Antibody Fv variants against a DUF1844 domain-containing protein

Target, the DUF1844 domain-containing protein: MSDDFLGDELDGSGHADGDSTALSEAQAALDDARRRIAEAPAQVVVVNHVMGLYELAAIHLSSTPPKLTEASLAIDAMAAIVERLGERLGEHTETMRDALGNIQMVFVALQSKQG

Starting antibody Fv: VH: EVQLVESGGGLVQPGGSLRLSCAASGFLFQLFKMNWVRQAPGKGLEWVGEIRRQHSGFTTHYAESVKGRFTISRDDSKNSLYLQMNSLKTEDTAVYYCARQRLVLKSGGGWAQTVDPWGQGTTVTVSS VL: DIVMTQTPLSLSVTPGQPASISCKSSQSLYDDLFGTLLNWVLQKPGQSPQRLIYEASNRASGVPDRFSGSGSGTDFTLKISRVEAEDVGVYYCMQLYSLITFGQGTKLEIK

Here is the predicted structure of the unmutated complex.
Amino acid sequence: MSDDFLGDELDGSGHADGDSTALSEAQAALDDARRRIAEAPAQVVVVNHVMGLYELAAIHLSSTPPKLTEASLAIDAMAAIVERLGERLGEHTETMRDALGNIQMVFVALQSKQG
Amino acid sequence: EVQLVESGGGLVQPGGSLRLSCAASGFLFQLFKMNWVRQAPGKGLEWVGEIRRQHSGFTTHYAESVKGRFTISRDDSKNSLYLQMNSLKTEDTAVYYCARQRLVLKSGGGWAQTVDPWGQGTTVTVSS
Amino acid sequence: DIVMTQTPLSLSVTPGQPASISCKSSQSLYDDLFGTLLNWVLQKPGQSPQRLIYEASNRASGVPDRFSGSGSGTDFTLKISRVEAEDVGVYYCMQLYSLITFGQGTKLEIK
Repeated sequence: MSDDFLGDELDGSGHADGDSTALSEAQAALDDARRRIAEAPAQVVVVNHVMGLYELAAIHLSSTPPKLTEASLAIDAMAAIVERLGERLGEHTETMRDALGNIQMVFVALQSKQG
Repeated sequence: EVQLVESGGGLVQPGGSLRLSCAASGFLFQLFKMNWVRQAPGKGLEWVGEIRRQHSGFTTHYAESVKGRFTISRDDSKNSLYLQMNSLKTEDTAVYYCARQRLVLKSGGGWAQTVDPWGQGTTVTVSS
Repeated sequence: DIVMTQTPLSLSVTPGQPASISCKSSQSLYDDLFGTLLNWVLQKPGQSPQRLIYEASNRASGVPDRFSGSGSGTDFTLKISRVEAEDVGVYYCMQLYSLITFGQGTKLEIK
């Protein structure tokens, strides 16, 4: 699988001048993203992705009505990573476990109200 | 819209008690750690305390100046945060704000923390 | 307790001129997950506090680009490139690294 699937979001408040300029800026942004990932401890990168799953769950739980099926997928993915890795999350272990427990508890509370 | 509204302020004598409320709307309240912050007349902002989420057992922490006298609680079913103030002193006279603490996704990736929204505040006056 | 020290405590500025506010923490505010846990808050006259800057340098939504934050570790600066009348109020640095503490506040006035 190529690194092209891991492209960063380009948040340009500026303007694109043409295809070749836009391609050059996109390539530079991709190169910078790959360098940042390579230089960061893997533990921190993984925790950032877990927080992304947390936010995905939170978004779906916050819908009116709550989108429980969508949220449960995100929660289960988060749980799989947190529970499997355990203390390998290092100093962030407790934070990740707290986040997981919190979102699971909110899910159960909302599920019980949909009776 | 995301909103916090404080209530329950008033005039109370030293040694008295008062309970403040903060009503939350427009967001899923149970996901967030909440804070109380106060501001004495003509003074700066002073953090009063925090309450964490249900999974953490609603753990609380307090500024030393209020420890043992103030109790923070929350009722997630009512989207409400509370501050029970006992043994009030004249130096507790202030406007009391509630505020939400949350994560922010940065445009370049990664996460930051911030505090918003803030309520409009409720005034407590402790005077004989 | 993390102590936050602001200077100056009061600032009187001619409209259109720059302003600079310093904030120092008694320990580093850097976290490898959340970055620099330093926010700036503005309280305009008669209003509740409002978010201005998060992670030392990121402007909150709706904050004009004349506001900029910088710094890392223990030393932080808020700058206003061209002060306007609507900028009057009290500016607080606020750390989120361990509980919450505020600087003393810097009152900005137009002279």

The site was a largely helical surface. In the starting design, CDR-H1 covered a hydrophobic patch formed by target Ala58, Leu61, Val106 and Leu110, while CDR-H2 met a more polar stretch around Asp98 and Asn102. CDR-H3 lay over Asn48, Met51, Gly52 and Glu55, and CDR-L1 reached Val44, Val47 and His92.

Binder residues carry the prefix H: or L: for the heavy or light chain, and target residues have no prefix. Numbering is sequential along each chain. All structures and binding effects described here were predicted, and none was measured.

Trial 1, H:R53Y, was predicted to be tolerated, and the starting design remained the parent, the best design so far. H:Arg53 had formed a salt bridge with Asp98, hydrogen-bonded to Tyr54 and rested against Asn102. Tyrosine kept only the Asn102 contact, and H:Ser56 lost its hydrogen bond to Asp98. These polar links apparently added little, perhaps because water competes for them.

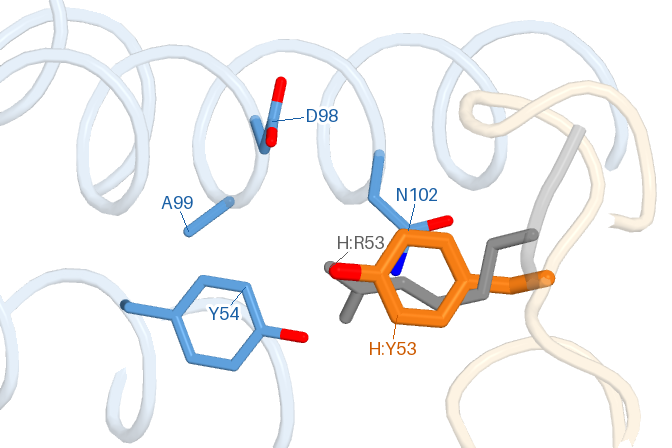
H:R53Y near Tyr54, Asp98 and Asn102, with the old side chain in gray, the new one in orange and target residues in blue. The close-ups each come from a single predicted structure, whose polar contacts are dashed; the text counts only contacts that most of the models share.

In trial 2, H:R53N made the modelled interaction weaker and was dropped. The same polar links disappeared, but the pose also shifted and asparagine only grazed Asn102. Comparison with tyrosine suggests that packing against Asn102 mattered more than the charge.

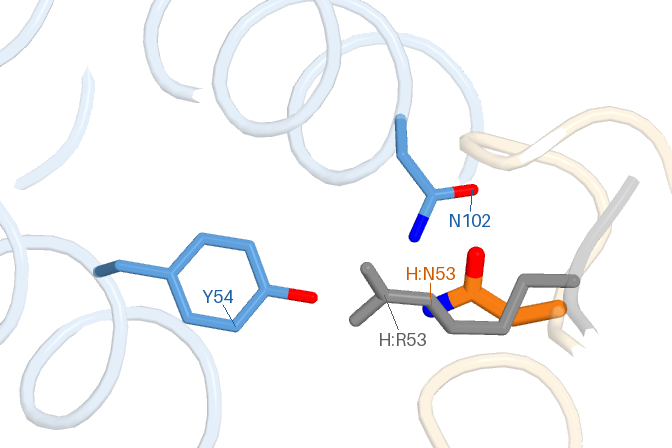
H:R53N beside Tyr54 and Asn102, with the old binder laid onto the new pose.

Trial 3, L:L33D, was predicted to be severely damaging. L:Leu33 had sat against Val47 and His92, and the variant could not be placed reliably on the target. A likely reason is the cost of pressing a charged carboxylate against a partly nonpolar surface. Leucine stayed.

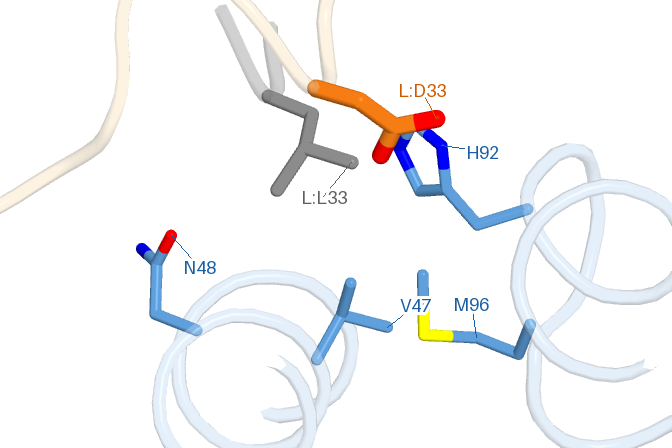
L:L33D laid onto the parent's pose, near Val47, His92 and Met96.

With H:H55D in trial 4, the design was expected to be a much weaker binder. The histidine had lain across Asp98, Gly101, Asn102 and Met105, whereas aspartate gave no dependable pose. Repulsion from Asp98 is a plausible cause, and the parent was unchanged.

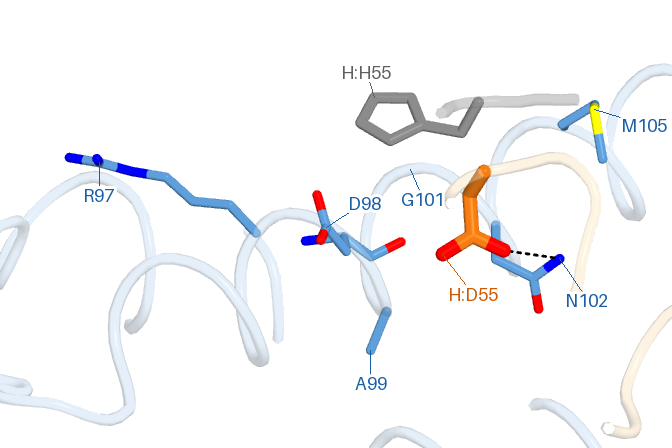
H:H55D among Asp98, Gly101, Asn102 and Met105.

Trial 5 introduced H:L103I, and the modelled interface improved. Leucine had touched Met51, while isoleucine leaned on Glu55 in a shifted pose that brought L:Leu33 against Met51. The two side chains are equal in size, so the gain probably came from shape, with branching nearer the backbone seating CDR-H3 differently. This variant became the parent.

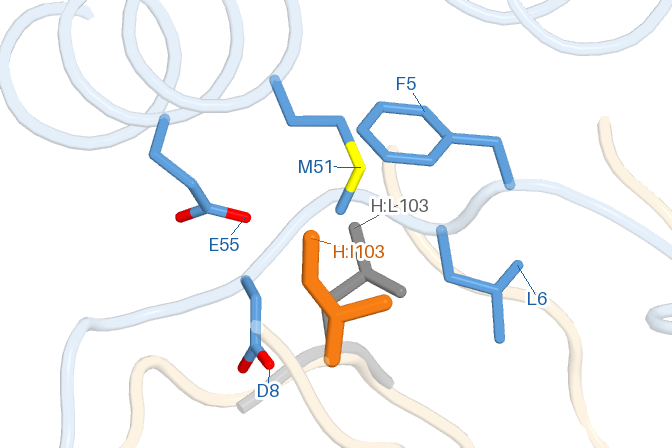
H:L103I with Met51 and Glu55.

The modelled interface deteriorated with H:I103Y in trial 6, so isoleucine was retained. The pose moved, and tyrosine contacted Met51 and Tyr54 in place of Glu55. H:Gln30 gained a backbone hydrogen bond to Asn102, but H:Trp111 lost contact with Gly52. The larger ring may have disturbed the tryptophan's fit over that glycine.

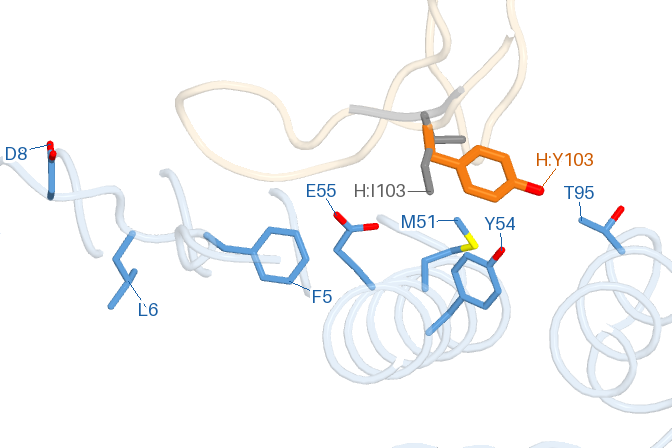
H:I103Y near Met51, Tyr54 and Glu55.

Trial 7 combined H:I103L/H:V104Y and was predicted to be highly damaging. The restored leucine met Met51 and Tyr54 instead of Glu55, and H:Trp111 gained a hydrogen bond to Asn48. Neither H:Val104 nor its replacement made steady contact with the target. Undoing the isoleucine probably contributed, but the contacts do not explain so large a loss, and H:V104Y was never tried alone. Neither edit was kept.

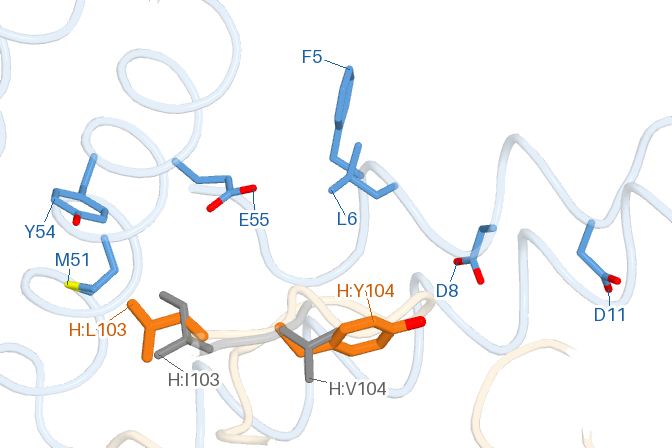
H:I103L/H:V104Y with Met51, Tyr54 and Glu55.

In trial 8, L:D31R made the modelled interaction far weaker and was discarded. L:Asp31 had no consistent partner on the target, yet the arginine variant had no reliable pose. Contacts offer no explanation, although reversing the charge might have altered the conformation or electrostatics of CDR-L1.

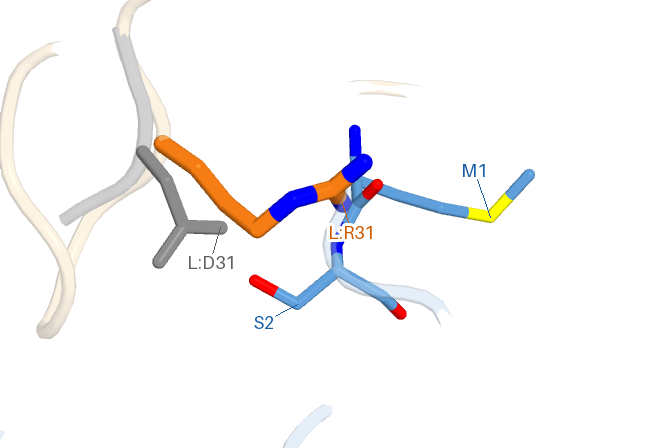
L:D31R laid onto the parent's pose, with target Met1 and Ser2.

Trial 9, L:F34W, was predicted to be advantageous and was carried forward. In the parent, phenylalanine had rested on Met51, whereas tryptophan only brushed Met51 and Thr95. The pose shifted, bringing H:Leu28 against Ser62 and H:His55 against Met105, while L:Leu33 left Met51. Because the new ring made so little contact itself, the benefit may have come from repositioning the Fv.

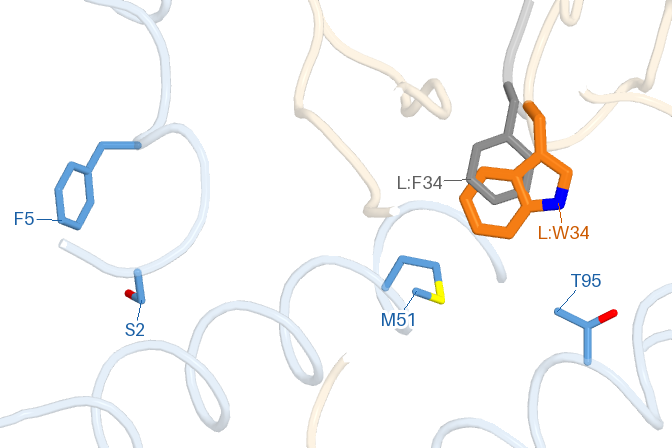
L:F34W beside Met51 and Thr95.

Trial 10 applied H:I103Y to this new parent, and the variant was expected to be a weaker binder. Isoleucine by now lay against Tyr54, and tyrosine reached both Tyr54 and Met51. L:Trp34 also settled onto Met51, but H:Trp111 again lost Gly52. The repeated loss supports the idea that a bulky ring here displaces H:Trp111, and isoleucine stayed.

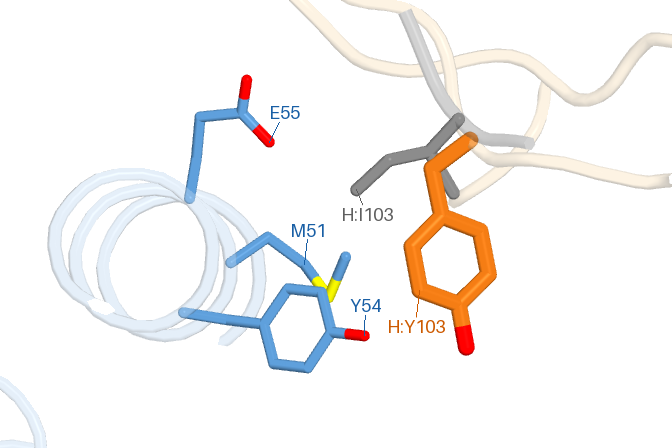
H:I103Y with Met51, Tyr54 and Glu55.

H:R53T, in trial 11, left the modelled interaction about as strong as before and was not adopted. Threonine preserved the packing and hydrogen bond that arginine made with Asn102 in this parent, but lost the bond to Tyr54. The pose shifted and H:His55 came away from Met105. A small neutral residue apparently sufficed while it still engaged Asn102.

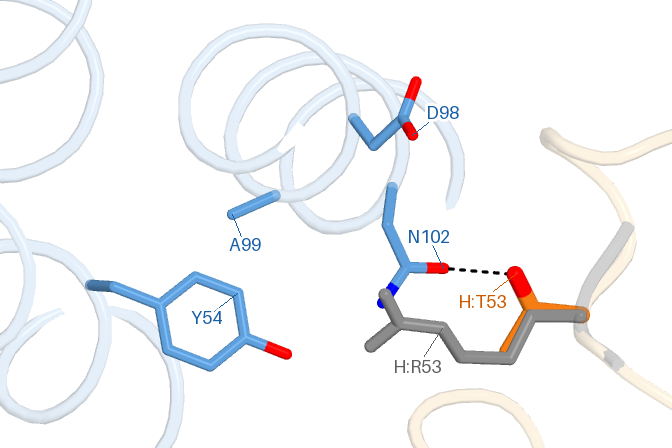
H:R53T near Tyr54, Asp98 and Asn102.

Trial 12 paired H:Q30M/H:H55G, and the modelled interface improved. Glutamine had touched only Val106, while methionine spread across Val106, Ala109 and Leu110, a nonpolar patch suited to its flexible side chain. Glycine gave up the histidine's packing but formed a backbone hydrogen bond to Asn102, and H:Ser56 gained backbone and side-chain bonds to the same residue. H:Leu28 lost Val106, and H:Arg53 lost its hydrogen bond to Asn102. Better hydrophobic coverage, a closer approach of CDR-H2, or both could account for the gain, since neither edit was isolated. Both entered the parent.

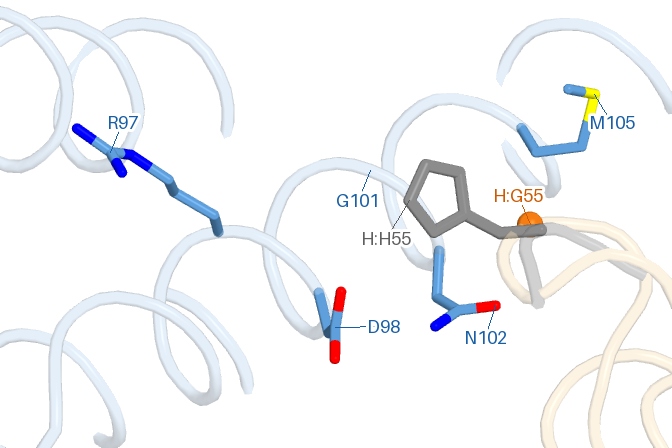
H:H55G among Asp98, Gly101, Asn102 and Met105.

In trial 13, H:M30Y caused the modelled interface to deteriorate sharply. Methionine had fitted along Val106, Ala109 and Leu110, but the tyrosine variant could not be positioned with confidence. A rigid ring with a polar tip probably could not follow that surface, and methionine was kept.

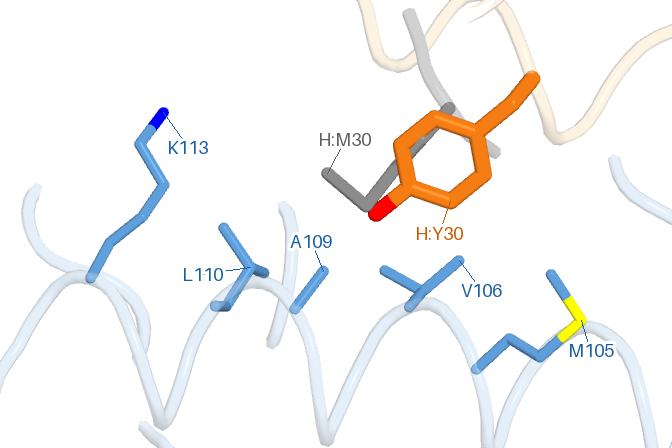
H:M30Y beside Val106, Ala109, Leu110 and Lys113.

Trial 14, H:R53V, was predicted to be tolerated, leaving the parent in place. Valine stayed against Asn102, although the arginine's hydrogen bond to Tyr54 and the H:Gly55 backbone bond to Asn102 were lost. This again suggests that the position needed contact more than polar chemistry.

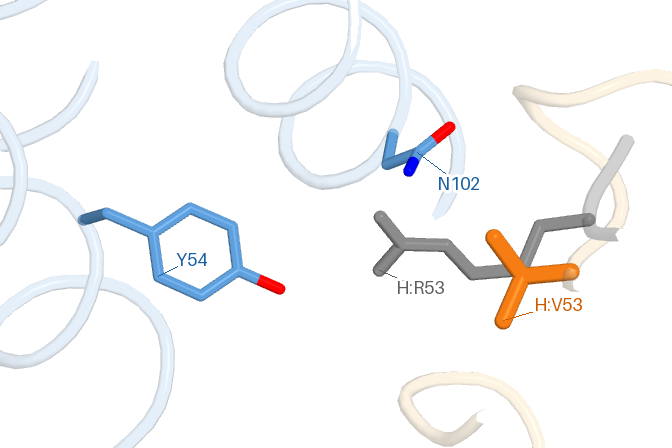
H:R53V with Tyr54 and Asn102.

With H:L31N in trial 15, the variant was expected to be a far weaker binder and was set aside. H:Leu31 had covered Ala58, and asparagine yielded no trustworthy pose. An amide in this hydrophobic spot would probably shed water without finding replacement hydrogen bonds.

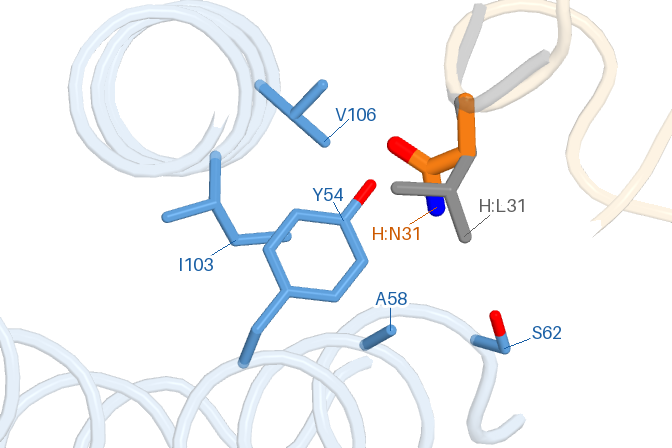
H:L31N laid onto the parent's pose, near Tyr54, Ala58 and Val106.

The best design overall came from trial 12 and carried H:Q30M/H:H55G/H:L103I/L:F34W. Its interface was predicted with confidence, and it was expected to be a much stronger binder than the start.

Final sequence: VH: EVQLVESGGGLVQPGGSLRLSCAASGFLFMLFKMNWVRQAPGKGLEWVGEIRRQGSGFTTHYAESVKGRFTISRDDSKNSLYLQMNSLKTEDTAVYYCARQRIVLKSGGGWAQTVDPWGQGTTVTVSS VL: DIVMTQTPLSLSVTPGQPASISCKSSQSLYDDLWGTLLNWVLQKPGQSPQRLIYEASNRASGVPDRFSGSGSGTDFTLKISRVEAEDVGVYYCMQLYSLITFGQGTKLEIK

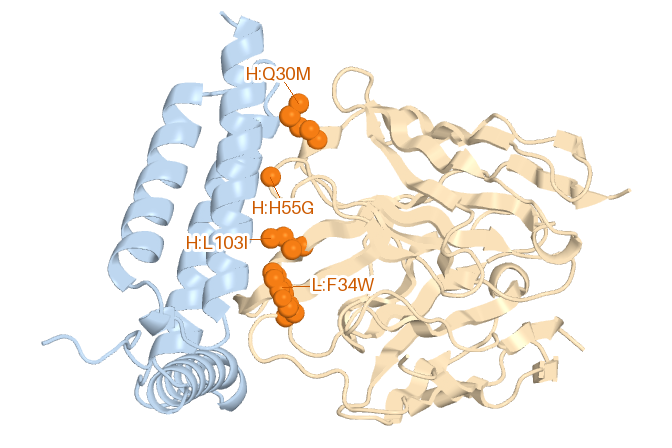
The final complex, with the target in pale blue, the binder in pale orange and side chains that differ from the start as orange spheres.

The predictions favored nonpolar side chains on both flanks of the site. H:Leu28, H:Met30 and H:Leu31 covered the patch containing Ala58, Leu61, Val106 and Leu110, while L:Leu33 and L:Trp34 met Val47 and Met51. Between them, H:Trp111 lay over Asn48, Met51, Gly52 and Glu55, and H:Ile103 was preferred to leucine or tyrosine. H:Leu28 and H:Trp111 were never edited, so their importance is inferred from contacts alone.

Around Asn102, the favored arrangement used small residues, H:Gly55 and H:Ser56, to make hydrogen bonds, although glycine was only assessed alongside H:Met30. H:Arg53 could give way to tyrosine, threonine or valine, all of which stayed against Asn102, but asparagine was disfavored. The predictions also argued against aspartate in place of L:Leu33 or H:His55, asparagine in place of H:Leu31, arginine in place of L:Asp31, tyrosine in place of H:Met30 or H:Ile103, and the combination H:I103L/H:V104Y.